Antibody Fv design against an acyl carrier protein from Legionella

Target sequence: MMSEQTVCNLEQFCCKFISKELGAKQVDVQQNFDSLGLSSIQALSILSDLESALDISLPETLFWDCTNVRELTLYLSENYEQLEQKMKV

Starting Fv, numbered sequentially along each chain: VH: QVQLQESGGGLVNLGGSMTLSCVASGFTFKNYQMSWVRQTPEKTLELVAAITMFSLTTYYPDTLKGRVTISRDNAKKTLYLQMSSLNFEDTALYYCARAQLGSGALGYWGQGTTVTVSS VL: DIELTQSPPSLPVSLGDQVSISCRSSQSLQAFMGIDFFHWYLQKPGQSPKLVIYKVSERASGVPDRFSGSGSGTDFTLKISRVAAEDLGLYFCSQAGPPVPTFGSGTKLEIK

Computed backbone of the complex, before any changes:
């Protein structure tokens, strides 16, 4: 079971990758993905970047199955081990 | 083999309350969005509620908000629907359904449990 | 909520016919990150609905290639190029995007 701090760190990590793709400075963890204006190519690119950064394999559908960053983070914490040590700043 | 088994239906008085359950097996329950869909005697299909993998987001039609609640227990692989202030329009066959990843399409449906609202 | 209206409500056919079922939405459906969450289901008598077409045009597992789907915006179509006996039943379109998923009014495909 991951700590609340580890979950929070994962959220900020995911927000960073989404913000980079959108050119935006900040993404709210509870903001619905459907309101971000992401294309399918952008969503897949973010997933690919997360896979590389965390050295894991992610379902290619994950952005369509999760509503927001908070839910994406819970998916990661529930399905993968030792993610904090893999997060690159 | 994916299985969805609904229960908890039956006869209920006008204005009453009830809880439906759906026990799931044959897949990683926590990784799928789930829904309750009902079919009226006229064969019309209506979403009753939907819930994301970790319960952070729920969806309800405007006409049902305030009197239905969807919830899930991922450890028990069980989906729930609580309904209150039941009226005659709630008489229907209630299906538990699992969303397909990436599309929201309902790829698996249970056999349904019947709710009949009487005066 | 988005209303989906199917036409025709009943479609009598002979086996081997080519048929089309239409579904019209009350407002233009918006893609969710480039994906149209629009689907078709078939309910055979005494059975639960089953998925036939998802994301407008993708066939569900086990669905033969005589089924095809198309459309965008407000107008969507399911085509069956050569109707077989196992294709008979009640068809529903559905949209599963925000704010809330909805289902079409239904089309009964039956023998003349």

Every structure and outcome here is a computed prediction, not a laboratory measurement.

1. VH L101P and VL V100P come together. VH Leu101 packs against target Asp65, while VL Val100 has no steady contact. Is the pair predicted to weaken binding? Result: No, predicted binding improves, and both substitutions enter the running best. VH Pro101 only grazes target Thr61 and Asp65, and VL Pro100 makes no lasting contact. VH Thr57 gains a hydrogen bond to target Thr67, and VL Phe32 now rests against target Phe33. The prolines may stiffen their loops, but neither can be credited alone.

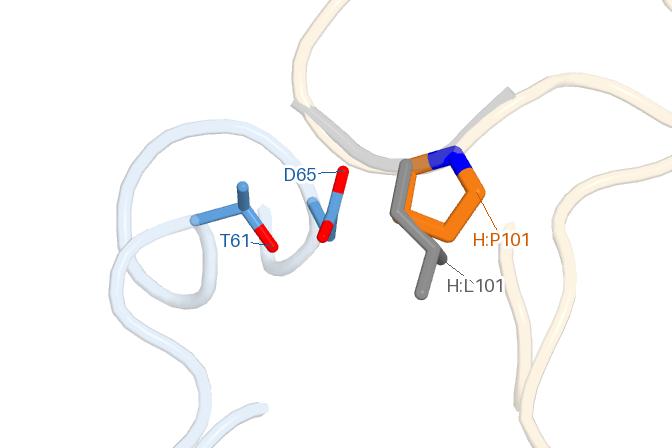
VH L101P beside target Thr61 and Asp65, with the old side chain gray, the new one orange and target residues blue. Here and below, any dashes link polar atoms that lie close in one sampled model; a bond that most other predictions lack is treated as absent in the text.

2. VH Asn31 lies against target Tyr75 and hydrogen-bonds to Asn79. Keep VH N31R, cut it, or stay indifferent? Result: Cut; predicted binding falls sharply. Arginine retains the Asn79 bond but leaves Tyr75. Hydrogen bonds from VH Lys30 to target Glu78 and from VL Phe32 to target Trp64 also disappear. The long side chain probably fits poorly where asparagine sits snugly.

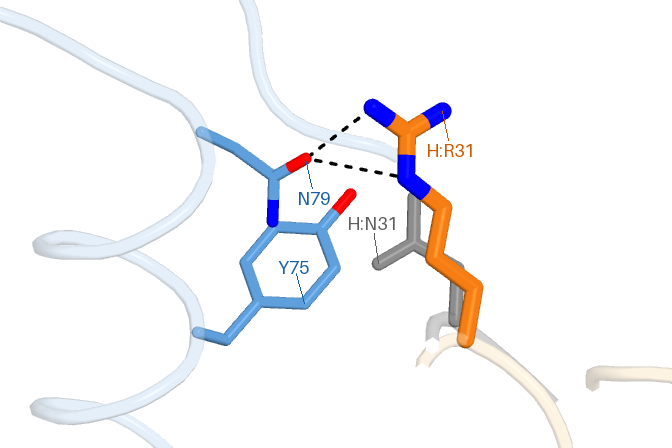
VH N31R with target Tyr75 and Asn79.

3. VH Gln33 hydrogen-bonds to the backbone of target Asp65. Does VH Q33E favour binding or disfavour it? Result: It is predicted to disfavour it strongly, and no reliable pose emerges. Glutamate has a similar shape but lacks the amide's hydrogen-bond donor, and it would probably be repelled by Asp65.

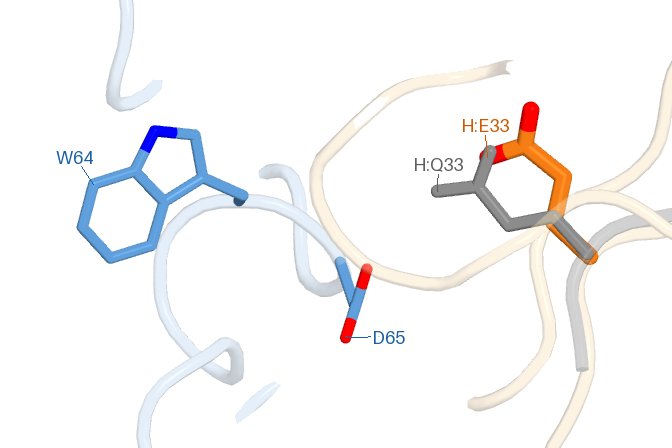
VH Q33E, overlaid on the earlier design's pose, with target Trp64 and Asp65.

4. VH Lys30 packs against target Glu78, forms a salt bridge with it and hydrogen-bonds to its backbone. Does VH K30R bind worse than the running best? Result: No, predicted binding is about the same, and lysine stays. Arginine preserves the packing and backbone bond but trades the salt bridge for a hydrogen bond to target Asn79, apparently an even exchange.

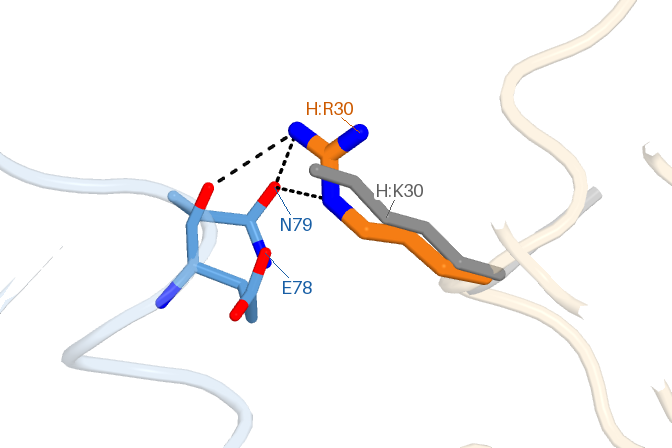
VH K30R with target Glu78 and Asn79.

5. VH Met53 nestles against target Asp65, Cys66 and Tyr75, and its backbone bonds to Glu71. VH Pro101 brushes target Thr61 and Asp65. What is the call on VH M53V with VH P101A? Result: Cut; modelled binding is far worse, with no dependable pose. Valine may be too short to fill methionine's place, or alanine may loosen CDR-H3. This trial cannot separate the two.

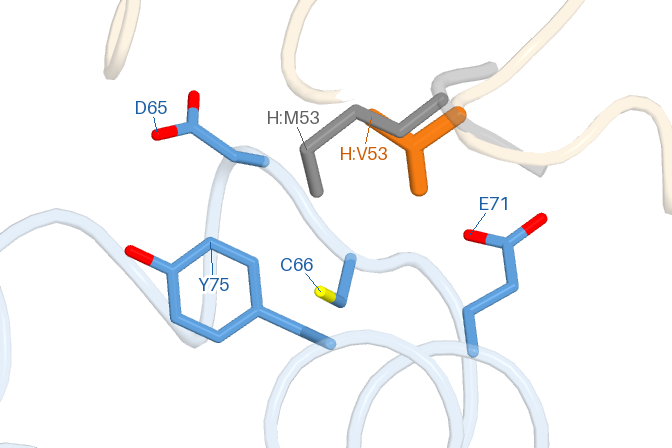
VH M53V with target Asp65, Cys66, Glu71 and Tyr75.

6. VH Thr52, in CDR-H2, touches and hydrogen-bonds to target Glu71. Does VH T52Y help or hinder? Result: It hinders predicted binding greatly. Tyrosine lies against target Thr67 and Glu71 without that bond. VH Thr57 picks up a bond to Glu71, but the backbones of VH Met53 and Phe54 lose theirs, and Met53 leaves target Tyr75. The bulky ring probably displaces the loop.

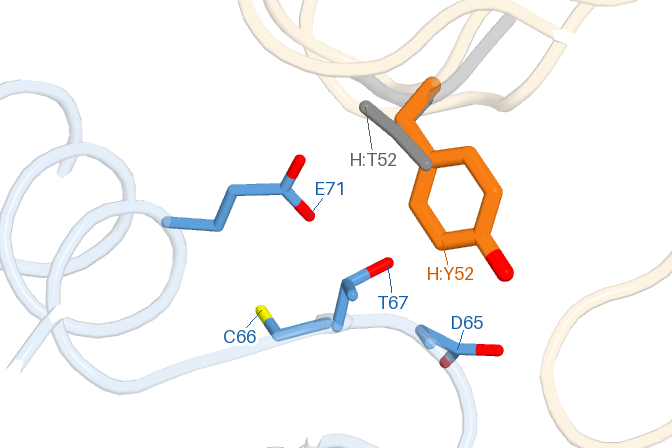
VH T52Y with target Asp65, Cys66, Thr67 and Glu71.

7. VH Ser55 makes only glancing contact with target Glu71. Is VH S55Y a worse binder than the running best? Result: Yes, it is predicted to be much worse. Tyrosine finds no steady partner. Glu71 again exchanges its bonds to the VH Met53 and Phe54 backbones for one to VH Thr57, and Met53 leaves target Cys66. Serine may matter mainly for the loop's shape.

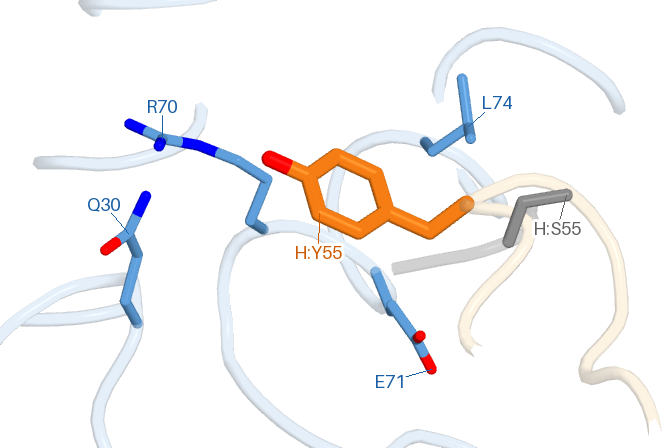
VH S55Y with target Gln30, Arg70, Glu71 and Leu74.

8. VH M53K replaces, on its own, the methionine that packs against target Asp65, Cys66 and Tyr75. Keep, cut, or indifferent? Result: Cut; computed binding drops steeply, and the pose becomes uncertain. Despite the acidic neighbours, burying a charge here is probably costly. The site seems to prefer a long, nonpolar side chain.

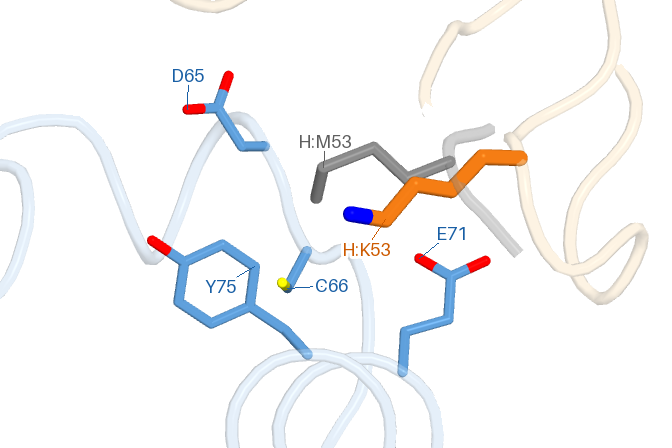
VH M53K with target Asp65, Cys66, Glu71 and Tyr75.

9. VL Gly97, in CDR-L3, has no steady contact with the target. Does VL G97R favour binding or disfavour it? Result: The prediction favours it, and it joins the running best. Arginine packs against target Asp34, forms a salt bridge with it and hydrogen-bonds to the Trp64 backbone. These additions apparently outweigh changes in CDR-H2, where VH Met53 leaves target Cys66 and target Glu71 switches from the VH Met53 and Phe54 backbones to VH Thr57.

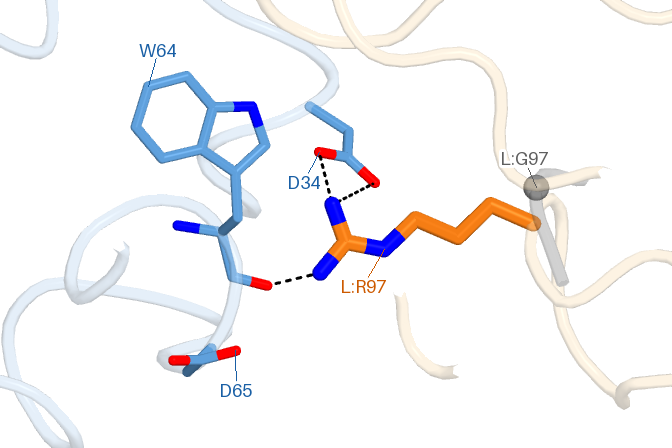
VL G97R with target Asp34, Trp64 and Asp65.

10. VL Gly34, in CDR-L1, just brushes target Ser40. Does VL G34L weaken binding? Result: Yes, predicted binding is worse. Leucine gains no steady contact, and VL Phe32 and Met33 lose their backbone bonds to target Trp64. VH Met53 and Phe54 recover theirs to target Glu71, evidently without compensating. Glycine may permit a backbone turn that leucine strains.

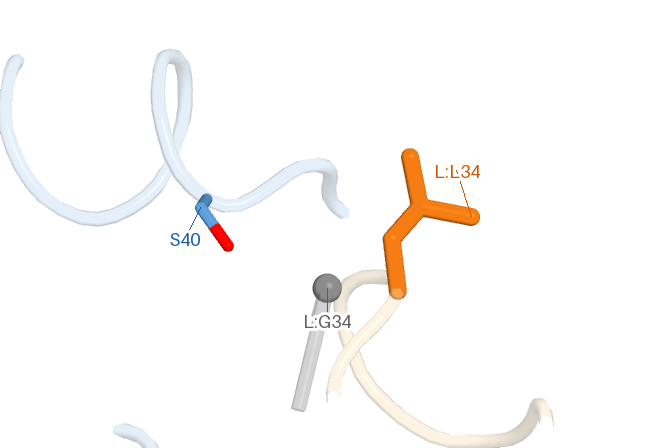
VL G34L with target Ser40.

11. VH Thr52 still packs against and bonds to target Glu71. What is the call on VH T52Q? Result: Cut; modelled binding worsens. Glutamine holds on to Glu71 and adds hydrogen bonds to target Thr67 and the Asp65 backbone, while VH Met53 trades target Tyr75 for Cys66. Extra hydrogen bonds need not help if, as seems possible here, a longer side chain shifts its neighbour.

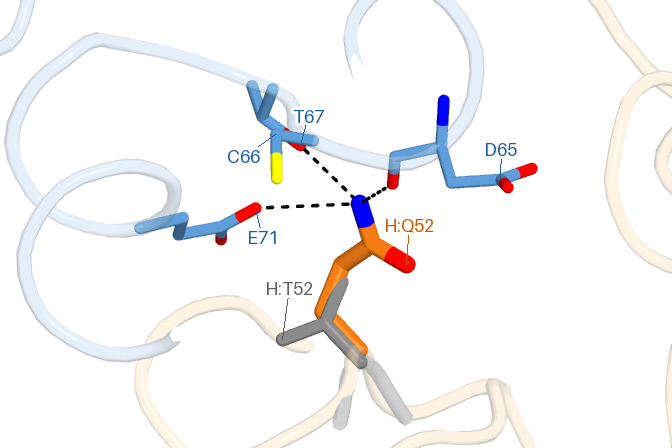
VH T52Q with target Asp65, Cys66, Thr67 and Glu71.

12. VH Phe54 rests on target Leu74, Tyr75 and Glu78, and VL Ile35 on target Trp64. Do VH F54W and VL I35L together help or hinder? Result: They are predicted to hinder binding severely. VH Trp54 misses Tyr75, VL Leu35 slips off Trp64, and VH Lys30 loses its salt bridge to Glu78, although VH Tyr59 gains a bond to target Thr67. Either change in shape could be responsible.

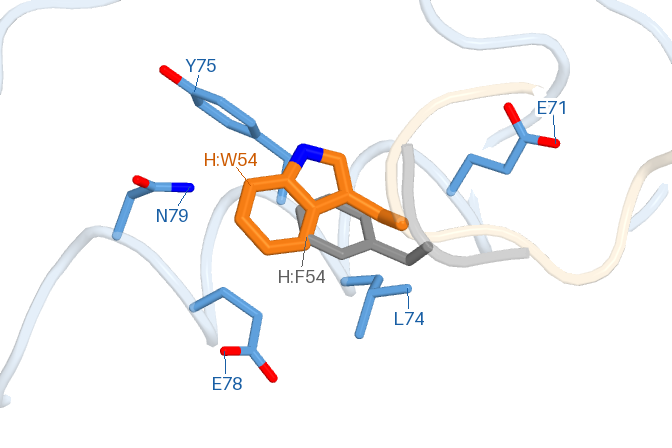
VH F54W with target Glu71, Leu74, Tyr75, Glu78 and Asn79.

13. VH T52N puts a short amide in place of the threonine that touches and bonds to target Glu71. Is this variant worse than the running best? Result: Yes, predicted binding declines. Asparagine bonds to target Thr67 and Glu71 but no longer packs against Glu71, and VH Met53 again leaves target Tyr75. Polarity alone seems insufficient without threonine's compact, branched shape.

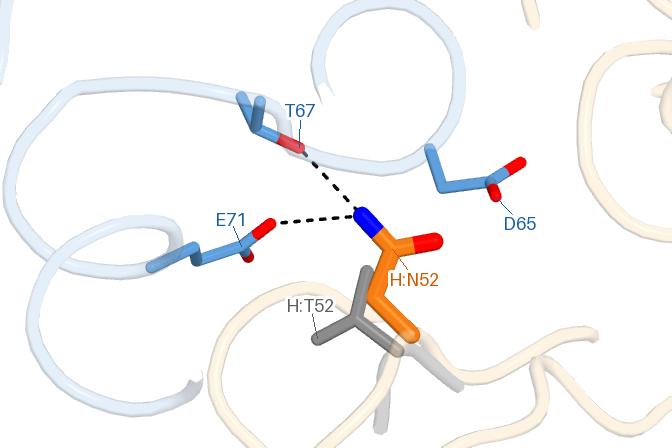
VH T52N with target Asp65, Thr67 and Glu71.

14. VH Leu56 lies along target Arg70, Glu71 and Leu74. Keep VH L56V, cut it, or stay indifferent? Result: Keep; predicted binding improves, giving a new running best. Valine touches only Arg70 and Glu71. VH Thr57 releases Glu71, the VH Met53 and Phe54 backbones bond to it again, and Phe54 also packs against it. The shorter side chain may let the loop settle closer to the helix.

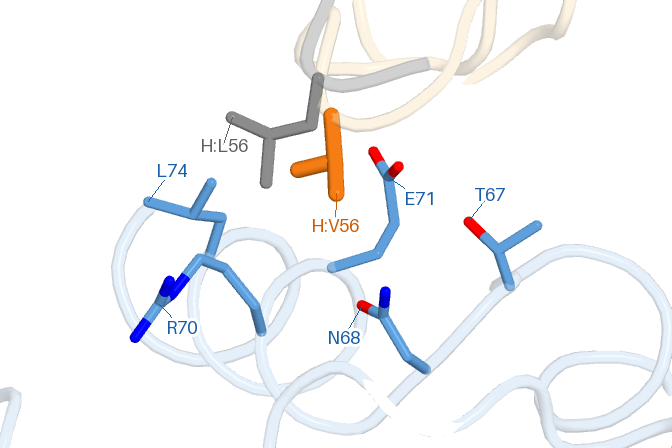
VH L56V with target Thr67, Asn68, Arg70, Glu71 and Leu74.

15. In the running best, VH Thr52 hydrogen-bonds to target Glu71. Does VH T52I favour binding or disfavour it? Result: The prediction disfavours it. Isoleucine packs against Glu71 but has no hydroxyl to bond with it. Glu71 turns to VH Thr57, losing its contacts with VH Phe54 and the Met53 backbone. Branching alone apparently cannot replace threonine either.

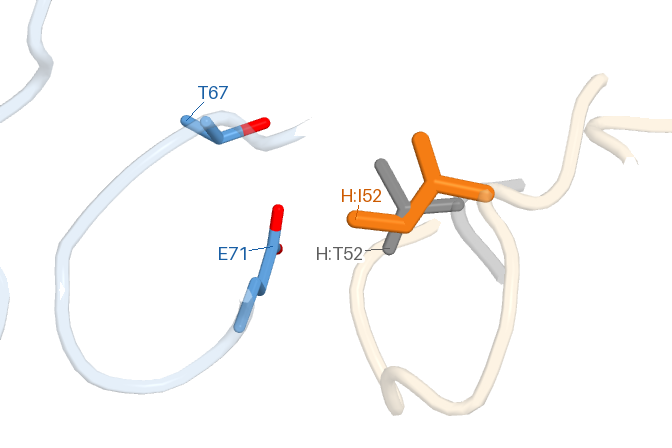
VH T52I with target Thr67 and Glu71.

The best design overall comes from trial 14 and carries VH L56V, VH L101P, VL G97R and VL V100P. It is predicted to bind far better than the start, with a confidently modelled interface.

Final sequence: VH: QVQLQESGGGLVNLGGSMTLSCVASGFTFKNYQMSWVRQTPEKTLELVAAITMFSVTTYYPDTLKGRVTISRDNAKKTLYLQMSSLNFEDTALYYCARAQPGSGALGYWGQGTTVTVSS VL: DIELTQSPPSLPVSLGDQVSISCRSSQSLQAFMGIDFFHWYLQKPGQSPKLVIYKVSERASGVPDRFSGSGSGTDFTLKISRVAAEDLGLYFCSQARPPPPTFGSGTKLEIK

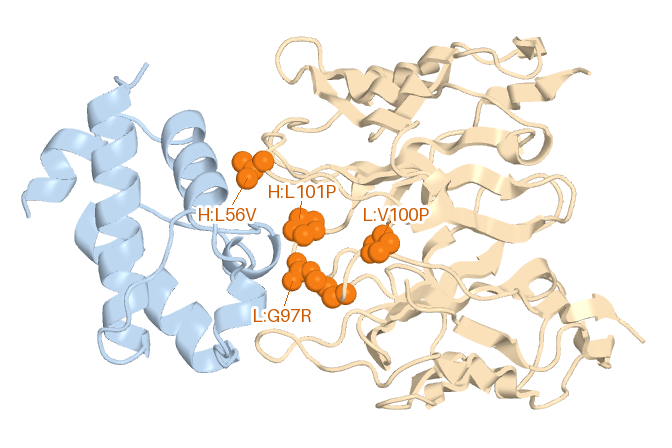
The final complex, with the target pale blue, the binder pale orange and side chains that differ from the start as orange spheres.

Along the target helix spanning Arg70 to Asn79, the predictions favour a closely fitted CDR-H2. That means small, hydroxyl-bearing VH Thr52 at target Glu71, nonpolar VH Met53 against target Tyr75, small VH Ser55 and short VH Val56. VH Phe54 covers target Leu74 and Tyr75, though it is never varied alone. At the helix's end, they favour compact VH Asn31 and accept either lysine or arginine at VH position 30.

Around target Trp64 and Asp65, they favour the neutral donor VH Gln33 and a flexible VL Gly34, with hydrophobic VL Met33, Ile35 and Phe37 packed against Trp64. VL Arg97 supplies a positive charge for target Asp34. The prolines at VH 101 and VL 100 are supported only as a pair.

The predictions argue against an acid at VH 33, lysine at VH 53, arginine at VH 31, and added bulk at VH 52, VH 55 or VL 34. Although this surface is acidic, added positive charge is predicted to help only where it reaches a partner without displacing existing packing.